Mutating a nanobody against a Bacillaceae phage head closure protein

The target, a phage head closure protein from Bacillaceae: MVNVIIQRYMEIDDGMGGKDYDWDNHLEIEGTLDQLSGDEVLASDKLGELSSHIFIIFEIVDVKRGDRFLVGDNKDIYNVTNVDNPNNMDRHLEIKLKYTGERYG

The starting nanobody (VHH): QVQLVETGGGLVQPGGSLRLSCTASGFTFKNSFMYWVRQAPGKGLEWLSEIGGLGGTTSYADSVKGRFTISRDNAKNTLYLQMNSLQPDDTAVYFCAKPNGGRRGQISSNDYWGQGTQVTVSS

Backbone model:
Amino acid sequence: MVNVIIQRYMEIDDGMGGKDYDWDNHLEIEGTLDQLSGDEVLASDKLGELSSHIFIIFEIVDVKRGDRFLVGDNKDIYNVTNVDNPNNMDRHLEIKLKYTGERYG
Amino acid sequence: QVQLVETGGGLVQPGGSLRLSCTASGFTFKNSFMYWVRQAPGKGLEWLSEIGGLGGTTSYADSVKGRFTISRDNAKNTLYLQMNSLQPDDTAVYFCAKPNGGRRGQISSNDYWGQGTQVTVSS
Repeated sequence: MVNVIIQRYMEIDDGMGGKDYDWDNHLEIEGTLDQLSGDEVLASDKLGELSSHIFIIFEIVDVKRGDRFLVGDNKDIYNVTNVDNPNNMDRHLEIKLKYTGERYG
Repeated sequence: QVQLVETGGGLVQPGGSLRLSCTASGFTFKNSFMYWVRQAPGKGLEWLSEIGGLGGTTSYADSVKGRFTISRDNAKNTLYLQMNSLQPDDTAVYFCAKPNGGRRGQISSNDYWGQGTQVTVSS
């Protein structure tokens, strides 16, 4: 299990009459991070959503494509490429991620 | 609807301690970042501390680091601020808040806020 901060890019009211956009701290949760196999990476590329990793969250939370994950103490940055949020009977989310190679901060 | 209610304020002597509580409802508390802010008489709002949904991610303004401790009890949907070594300059109305579009360590007018609790440090 690893802790992640989920950030969402959104409009920020700066109080000065202009509109600004930045990453907001949306959620902090835990789950498991696994690297995709070569075949899984290739399959994701053919679907147009090239992914390097999968993250499993053992609860249903509000995560969507375009969010980013800051993973672990190092806050390594992963972009959310796909969220498998099945019907209400499922107890987990399967989230495809693309590792950016960068750290937050 | 998001509701935040602060309690635990009061009058305390310099050097004393207080623990503020904030009871939350209307959202999934355990996943959400939360923070404390205060407003001293005649001053603007001052961000103090924030905590992540699991309690593992915390940060503090330099003015309170080492004296204040943020914590949470997700089973009780409650946020806490333990304030030690209080001084007259800590006199303020203290608010808990839920972020809604703010940057880390910043205050946003779109955030959800409680009504506040008064802390007065005086001999």

The site was an acidic surface of strands and neighbouring loops. From the binder's first hypervariable loop, CDR1, Phe33 lay against the strands and Lys30 paired with target Glu59. CDR2 gathered around target Glu28, while CDR3 reached target Asp13, Asp20, Asp22 and Asp24. Numbering is sequential along each chain, not by an antibody scheme, and residues are the binder's unless marked as the target's. All complexes were modelled, so structures and binding outcomes alike are predictions, not measurements. Each variant was made from the template, the best design up to that point.

1. The first variant combined p.Gly101Glu and p.Gly102Ala in CDR3. Gly101 had grazed target Met10, Glu11, Ile12 and Asp24, and the Gly102 backbone had hydrogen-bonded to that aspartate. The pair was predicted to impair binding and was dropped. No reliable pose emerged; the loop may have needed glycine's small size or flexibility.

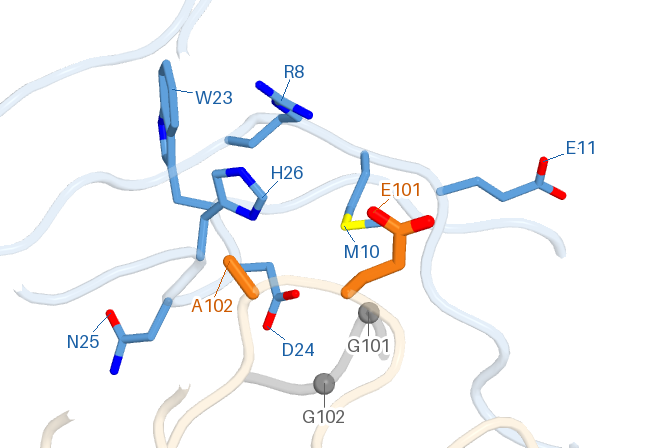
Mutations p.Gly101Glu and p.Gly102Ala laid onto the template's pose near target Met10, Glu11 and Asp24, with old side chains gray, new ones orange and target residues blue. Only one of the repeated predictions is pictured each time, with dashes for its possible hydrogen bonds; the text follows the consensus of the predictions, so the two can differ.

2. Next came p.Phe33Leu in CDR1 and p.Arg103Leu in CDR3. Phe33 had rested against target Ile5, Asn25, Leu27 and Glu28, while Arg103 had formed salt bridges with target Asp20 and Asp22. This variant came out behind in the prediction. It could not be placed with confidence, perhaps partly because leucine covers less of the strands than an aromatic ring.

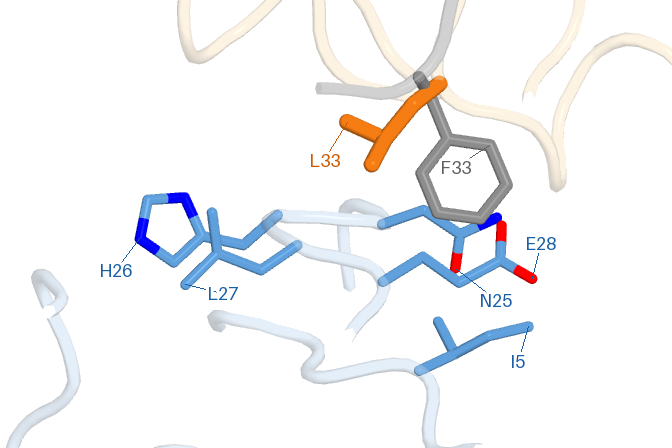
Mutation p.Phe33Leu beside target Ile5 and Asn25 through Glu28.

3. Mutation p.Asn31Gln in CDR1 accompanied p.Gly55Ala in CDR2. Asn31 had hydrogen-bonded backbone to backbone with target Glu28, which Gly55 only brushed. Together they were predicted to improve binding, and both entered the template. Gln31 kept the backbone bond, leaned on target Ile29, and hydrogen-bonded to target Glu59 and the backbone of target Ile60. Ala55 settled against target Asn3 and Glu28 as Leu54 lost contacts there, and Thr57 gained a backbone bond to that glutamate. Either mutation could have supplied the benefit.

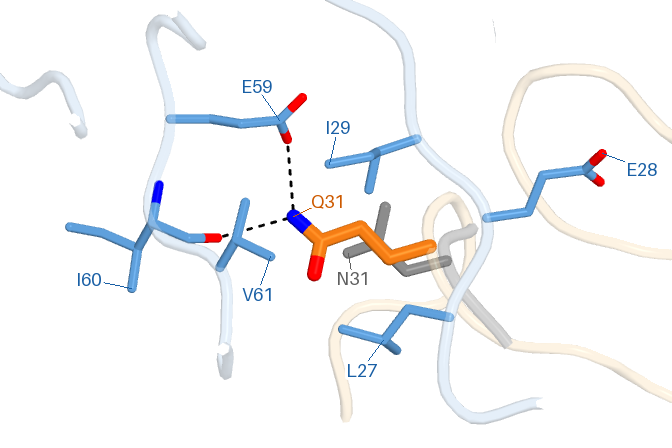
Mutation p.Asn31Gln with target Glu28, Ile29, Glu59 and Ile60.

4. Within CDR2, p.Gly53His was paired with p.Thr57Asn. Both old residues had hydrogen-bonded to target Glu28 through their backbones, and Thr57 through its side chain too. The changes were predicted to be very harmful, and the template stood. No dependable pose was found, but larger side chains plausibly disturbed the close fit around the glutamate.

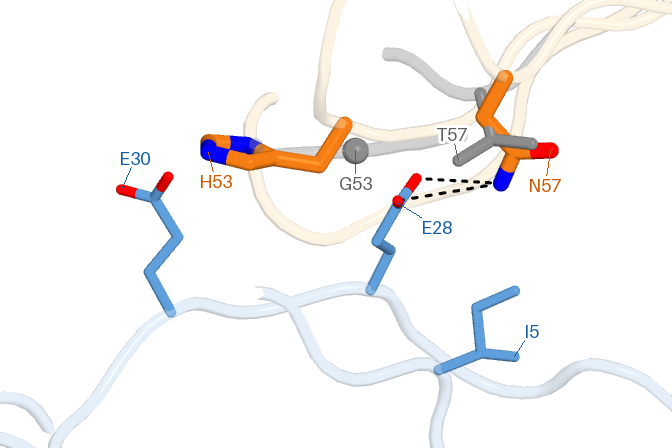
Mutations p.Gly53His and p.Thr57Asn near target Ile5, Glu28 and Glu30.

5. This variant carried p.Ala55His in CDR2 and p.Gln106Gly in CDR3. Ala55 had touched target Asn3 and Glu28, whereas Gln106 had no lasting contact. It came out ahead in the prediction and became the template. His55 kept alanine's contacts and added a backbone hydrogen bond to target Glu28; Gly106 stayed unengaged. Elsewhere, Phe33 paired backbones with target His26, and Glu50 hydrogen-bonded to target Asn25. The binder seemed better seated, though neither mutation was tested alone.

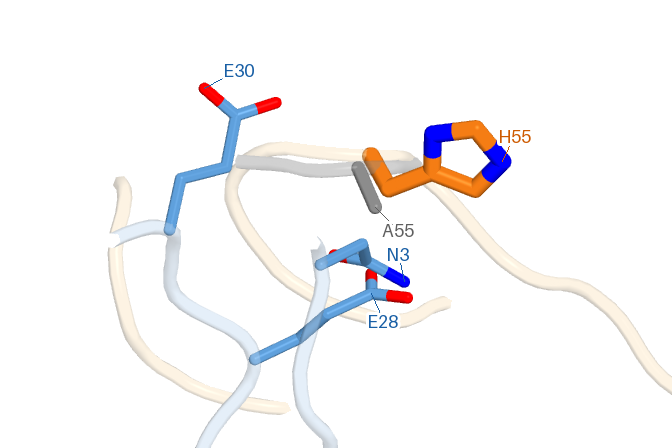
Mutation p.Ala55His beside target Asn3, Glu28 and Glu30.

6. The reversion p.Gln31Asn came with p.His55Phe. Gln31 had contacted target Glu28, Ile29, Glu59 and Ile60, and His55 had lain against target Asn3 and Glu28. The combination was predicted to diminish binding and was set aside. Asn31 lost only the bond to target Ile60, Phe55 kept histidine's contacts and added target Glu30, and Phe33 lost its packing against target His26. A nonpolar ring at position 55 may have suited its polar neighbours less well.

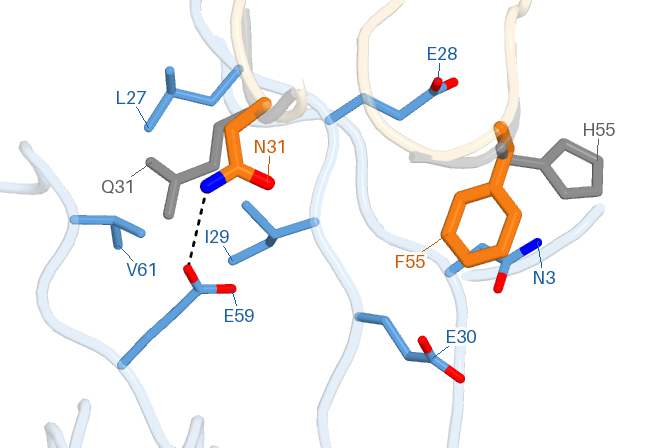
Mutations p.Gln31Asn and p.His55Phe with target Asn3, Glu28, Glu30 and Glu59.

7. Mutations p.Arg103His and p.Arg104Asn replaced adjacent CDR3 arginines. In this template both had merely skimmed target Asp24, with Arg103 also near target Ile12. The exchange was predicted to be harmless but no help, so the template stayed. His103 grazed target Asp24, and Asn104 made no persistent contact. Such loosely engaged arginines probably had little to lose.

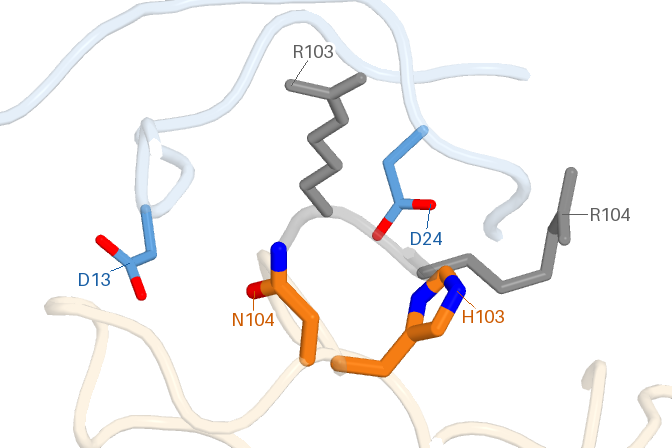
Mutations p.Arg103His and p.Arg104Asn near target Asp13 and Asp24, with the template laid onto the variant's pose.

8. Here p.Gly53Glu in CDR2 joined p.Gly101Leu in CDR3. The Gly53 backbone had bonded to target Glu28, and Gly101 had lightly touched target Arg8, Met10 and Asp24. The variant fell far behind in the prediction. It had no convincing pose. Either side chain may have crowded the interface, and Glu53 would also have brought negative charge toward an acidic patch.

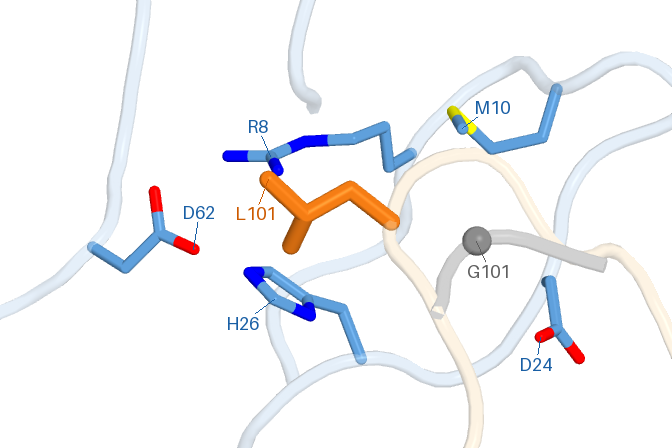
Mutation p.Gly101Leu laid onto the template's pose near target Arg8, Met10 and Asp24.

9. CDR2 received p.Gly52Asn and p.Gly56Phe. Gly52 had just reached target Glu28, to which Gly56 had made a backbone hydrogen bond. These mutations were predicted to impair binding severely and were discarded. Without a trustworthy pose, one could only infer that the turn needed the room or backbone angles that glycine allows.

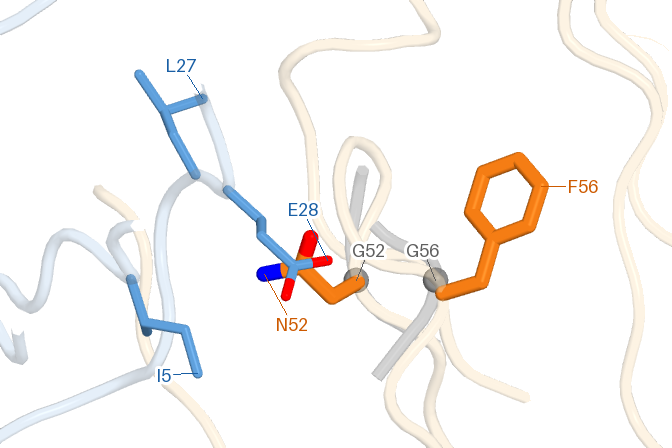
Mutations p.Gly52Asn and p.Gly56Phe laid onto the template's pose beside target Ile5, Leu27 and Glu28.

10. In CDR1, p.Gln31Asn was combined with p.Phe33Tyr. Gln31 had reached target Glu28, Ile29, Glu59 and Ile60, while Phe33 had covered target Ile5 and Asn25 through Glu28. The pair was predicted to be strongly harmful. Yet Tyr33 retained all of phenylalanine's contacts, and Asn31 gave up only the bond to target Ile60. The contacts did not explain so large a drop, although burying tyrosine's hydroxyl might have been costly.

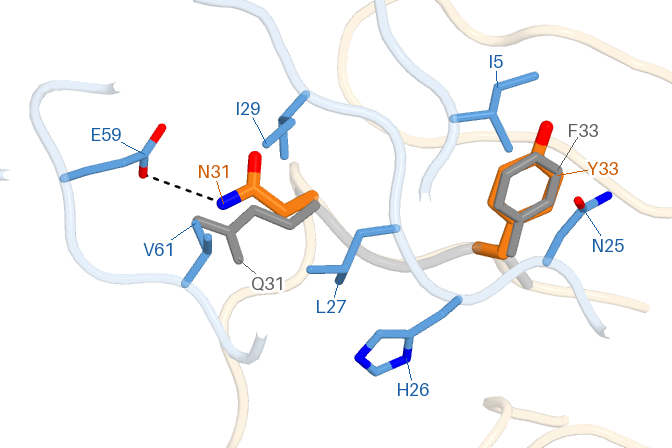
Mutations p.Gln31Asn and p.Phe33Tyr with target Ile5, His26, Ile29 and Glu59.

11. Mutation p.Lys30Val in CDR1 came with p.Leu54Pro in CDR2. Lys30 had formed a salt bridge with target Glu59; Leu54 had paired backbones with target Glu28 and rested on target Ile29. This variant came out far behind in the prediction. Both new residues only brushed target Glu28, and His55 lost its backbone bond there. Both mutations may have contributed, since valine has no charge and proline has no backbone NH to donate.

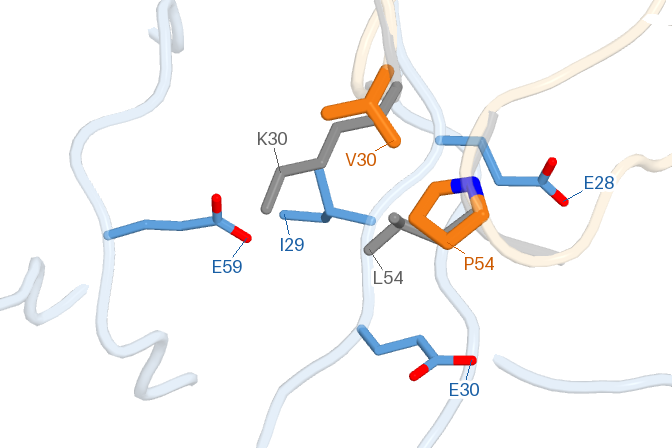
Mutations p.Lys30Val and p.Leu54Pro near target Glu28, Ile29 and Glu59.

12. Histidines entered CDR2 and CDR3 through p.Thr57His and p.Gly106His. Thr57 had held target Glu28 by backbone and side chain, while Gly106 had no stable partner. The changes were predicted to diminish binding and were not kept. His57 scarcely reached target Glu28, and His106 remained unengaged. Losing threonine's hydrogen bonds probably outweighed a new one from the Leu54 backbone to the same glutamate.

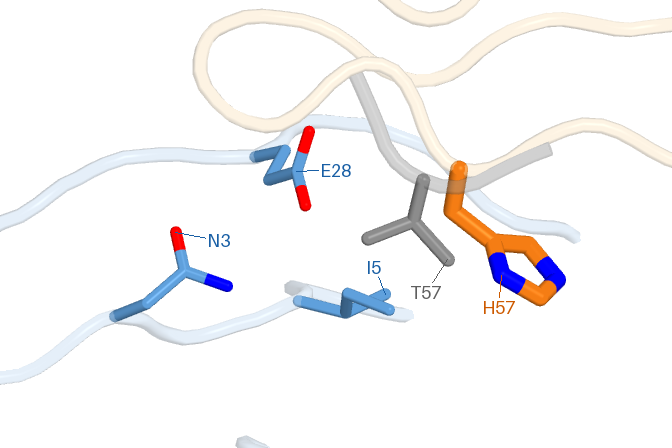
Mutation p.Thr57His beside target Asn3, Ile5 and Glu28.

13. This time p.Gln31Asn accompanied p.Leu54Gly. Both old residues had paired backbones with target Glu28 and touched target Ile29, and Gln31 had also bonded to target Glu59 and Ile60. The pair was predicted to boost binding, giving a new template. Both backbone pairings survived, though Asn31 let go of target Ile60 and Gly54 of target Ile29. The His55 backbone bond moved from target Glu28 to target Asn3, Thr57 met target Ile5, and Arg104 formed a salt bridge with target Asp20. Phe33 and Gly53 lost their backbone bonds. Glycine may have let CDR2 settle more comfortably, but its effect was not isolated.

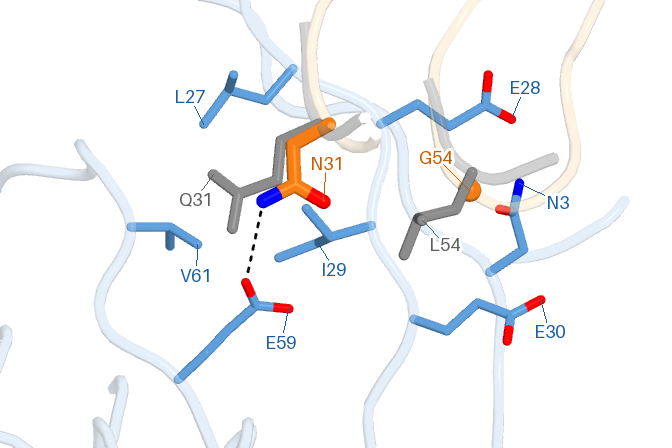
Mutations p.Gln31Asn and p.Leu54Gly with target Asn3, Glu28, Ile29 and Glu59.

14. Mutations p.Phe33Leu and p.Thr57Arg followed. Phe33 had spanned target Ile5 and Asn25 through Glu28, and Thr57 had touched that isoleucine while bonding to that glutamate. They were predicted to diminish binding sharply and were dropped. No credible pose resulted. Leucine may have left a gap, and arginine, despite its complementary charge, may have been too long.

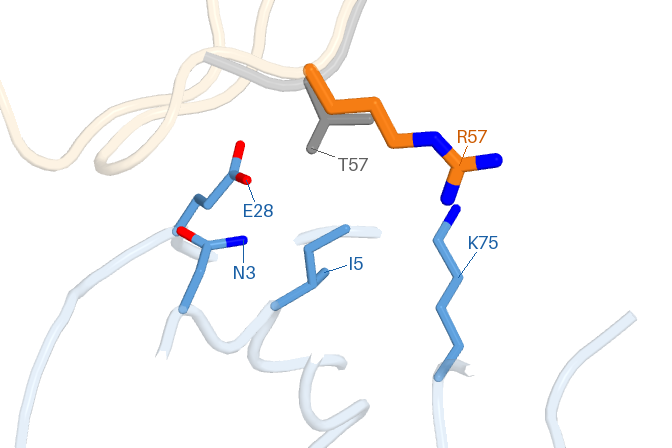
Mutation p.Thr57Arg laid onto the template's pose near target Asn3, Ile5, Glu28 and Lys75.

15. Another CDR2 variant carried p.Glu50Asp and p.Gly56Arg. Glu50 had hydrogen-bonded to target Asn25, and Gly56 by now only grazed target Glu28. The prediction put this variant far behind. Asp50 kept the bond, the Arg56 backbone bonded to target Glu28, and Phe33 and Gly53 regained their backbone bonds. However, the pose shifted, breaking Arg103's backbone bond to target Asp24 and Arg104's salt bridge with target Asp20. Gains along the strands apparently came at CDR3's expense.

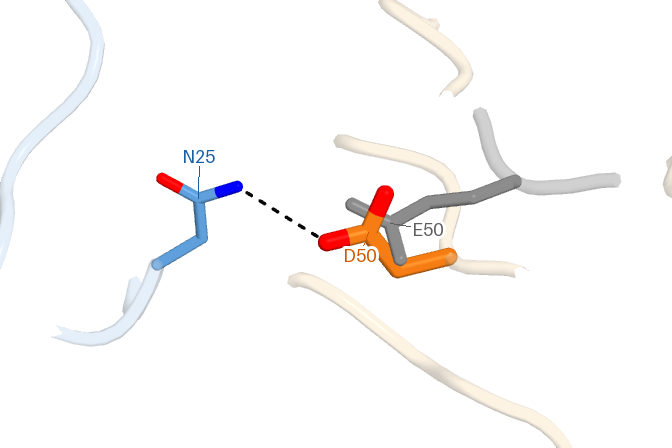
Mutation p.Glu50Asp beside target Asn25.

16. In this variant p.Phe33Ile in CDR1 joined p.Asn110Asp in CDR3. Phe33 had lain across target Ile5 and Asn25 through Glu28, whereas Asn110 had no consistent contact. The mutations were predicted to be highly harmful, and the binder could not be placed reliably. Branched isoleucine was probably a poor substitute for a flat ring, though extra negative charge could also have mattered.

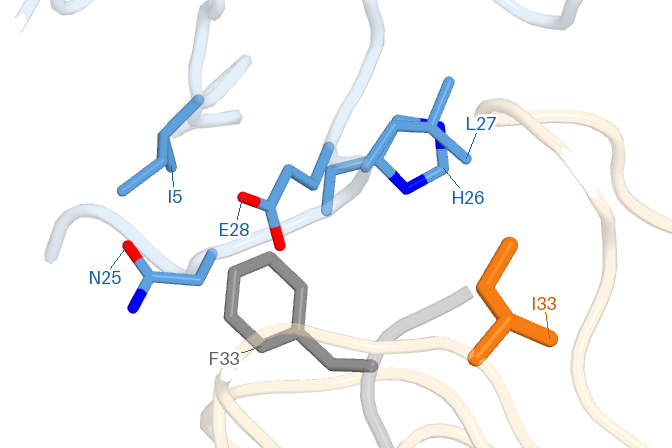
Mutation p.Phe33Ile with target Ile5 and Asn25 through Glu28.

17. CDR3 received p.Gly101Leu and p.Gly102Pro. Gly101 had skimmed target Met10 and Asp24, and Gly102 had paired backbones with target Asp13. The pair was predicted to impair binding greatly and was not kept. Leu101 nestled against target Met10 and His26, but Pro102 only brushed that methionine and lost the backbone pairing. Arg103's backbone bond to target Asp24 and Arg104's bridge to target Asp20 also vanished, suggesting that added packing could not repay a distorted loop.

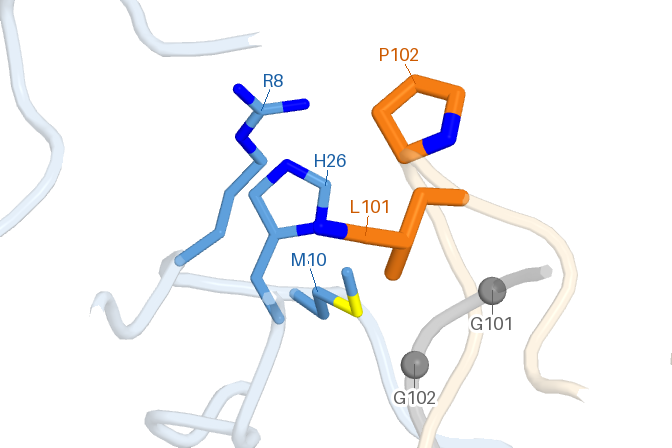
Mutations p.Gly101Leu and p.Gly102Pro near target Arg8, Met10 and His26, with the template laid onto the variant's pose.

The best design overall was variant 13: QVQLVETGGGLVQPGGSLRLSCTASGFTFKNSFMYWVRQAPGKGLEWLSEIGGGHGTTSYADSVKGRFTISRDNAKNTLYLQMNSLQPDDTAVYFCAKPNGGRRGGISSNDYWGQGTQVTVSS

It differed from the start by p.Leu54Gly, p.Gly55His and p.Gln106Gly, position 31 having returned to asparagine. It came out far ahead of the starting design in the prediction, with moderate confidence in its modelled interface.

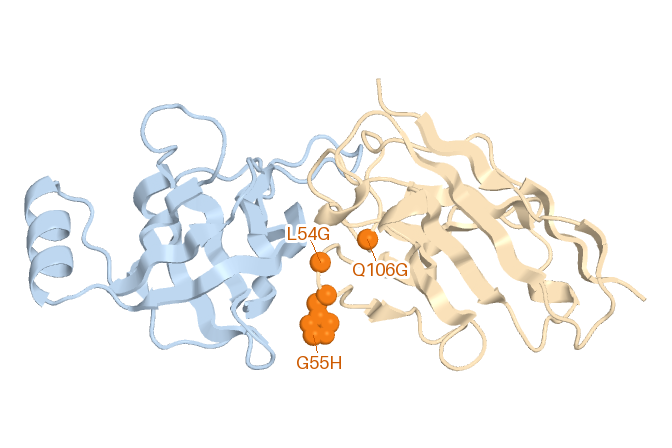
The final complex, with the target pale blue, the binder pale orange and side chains that differ from the start as orange spheres.

The predictions favored a binder that surrounded target Glu28 with hydrogen bonds, from the backbones of Asn31 and Gly54 and from a small, hydroxyl-bearing Thr57. They favored phenylalanine at 33 across the strands, histidine at 55 beside target Asn3, and Glu50 reaching target Asn25. Target Glu59 was met by positively charged Lys30 and an amide side chain at 31. In CDR3, the best design paired Gly102 with the backbone of target Asp13 and set Arg103 and Arg104 against target Asp24 and Asp20, although those arginines had been replaceable in an earlier template.

Because mutations came in pairs, the preferences at single positions remain inferences. With that caution, the predictions disfavored replacing the glycines at 52, 53, 56, 101 and 102, putting proline where the backbone bonded to the target, enlarging Thr57, and exchanging Phe33 for an aliphatic residue or tyrosine. Overall, they favored compact, flexible loops that brought their backbones close to this target.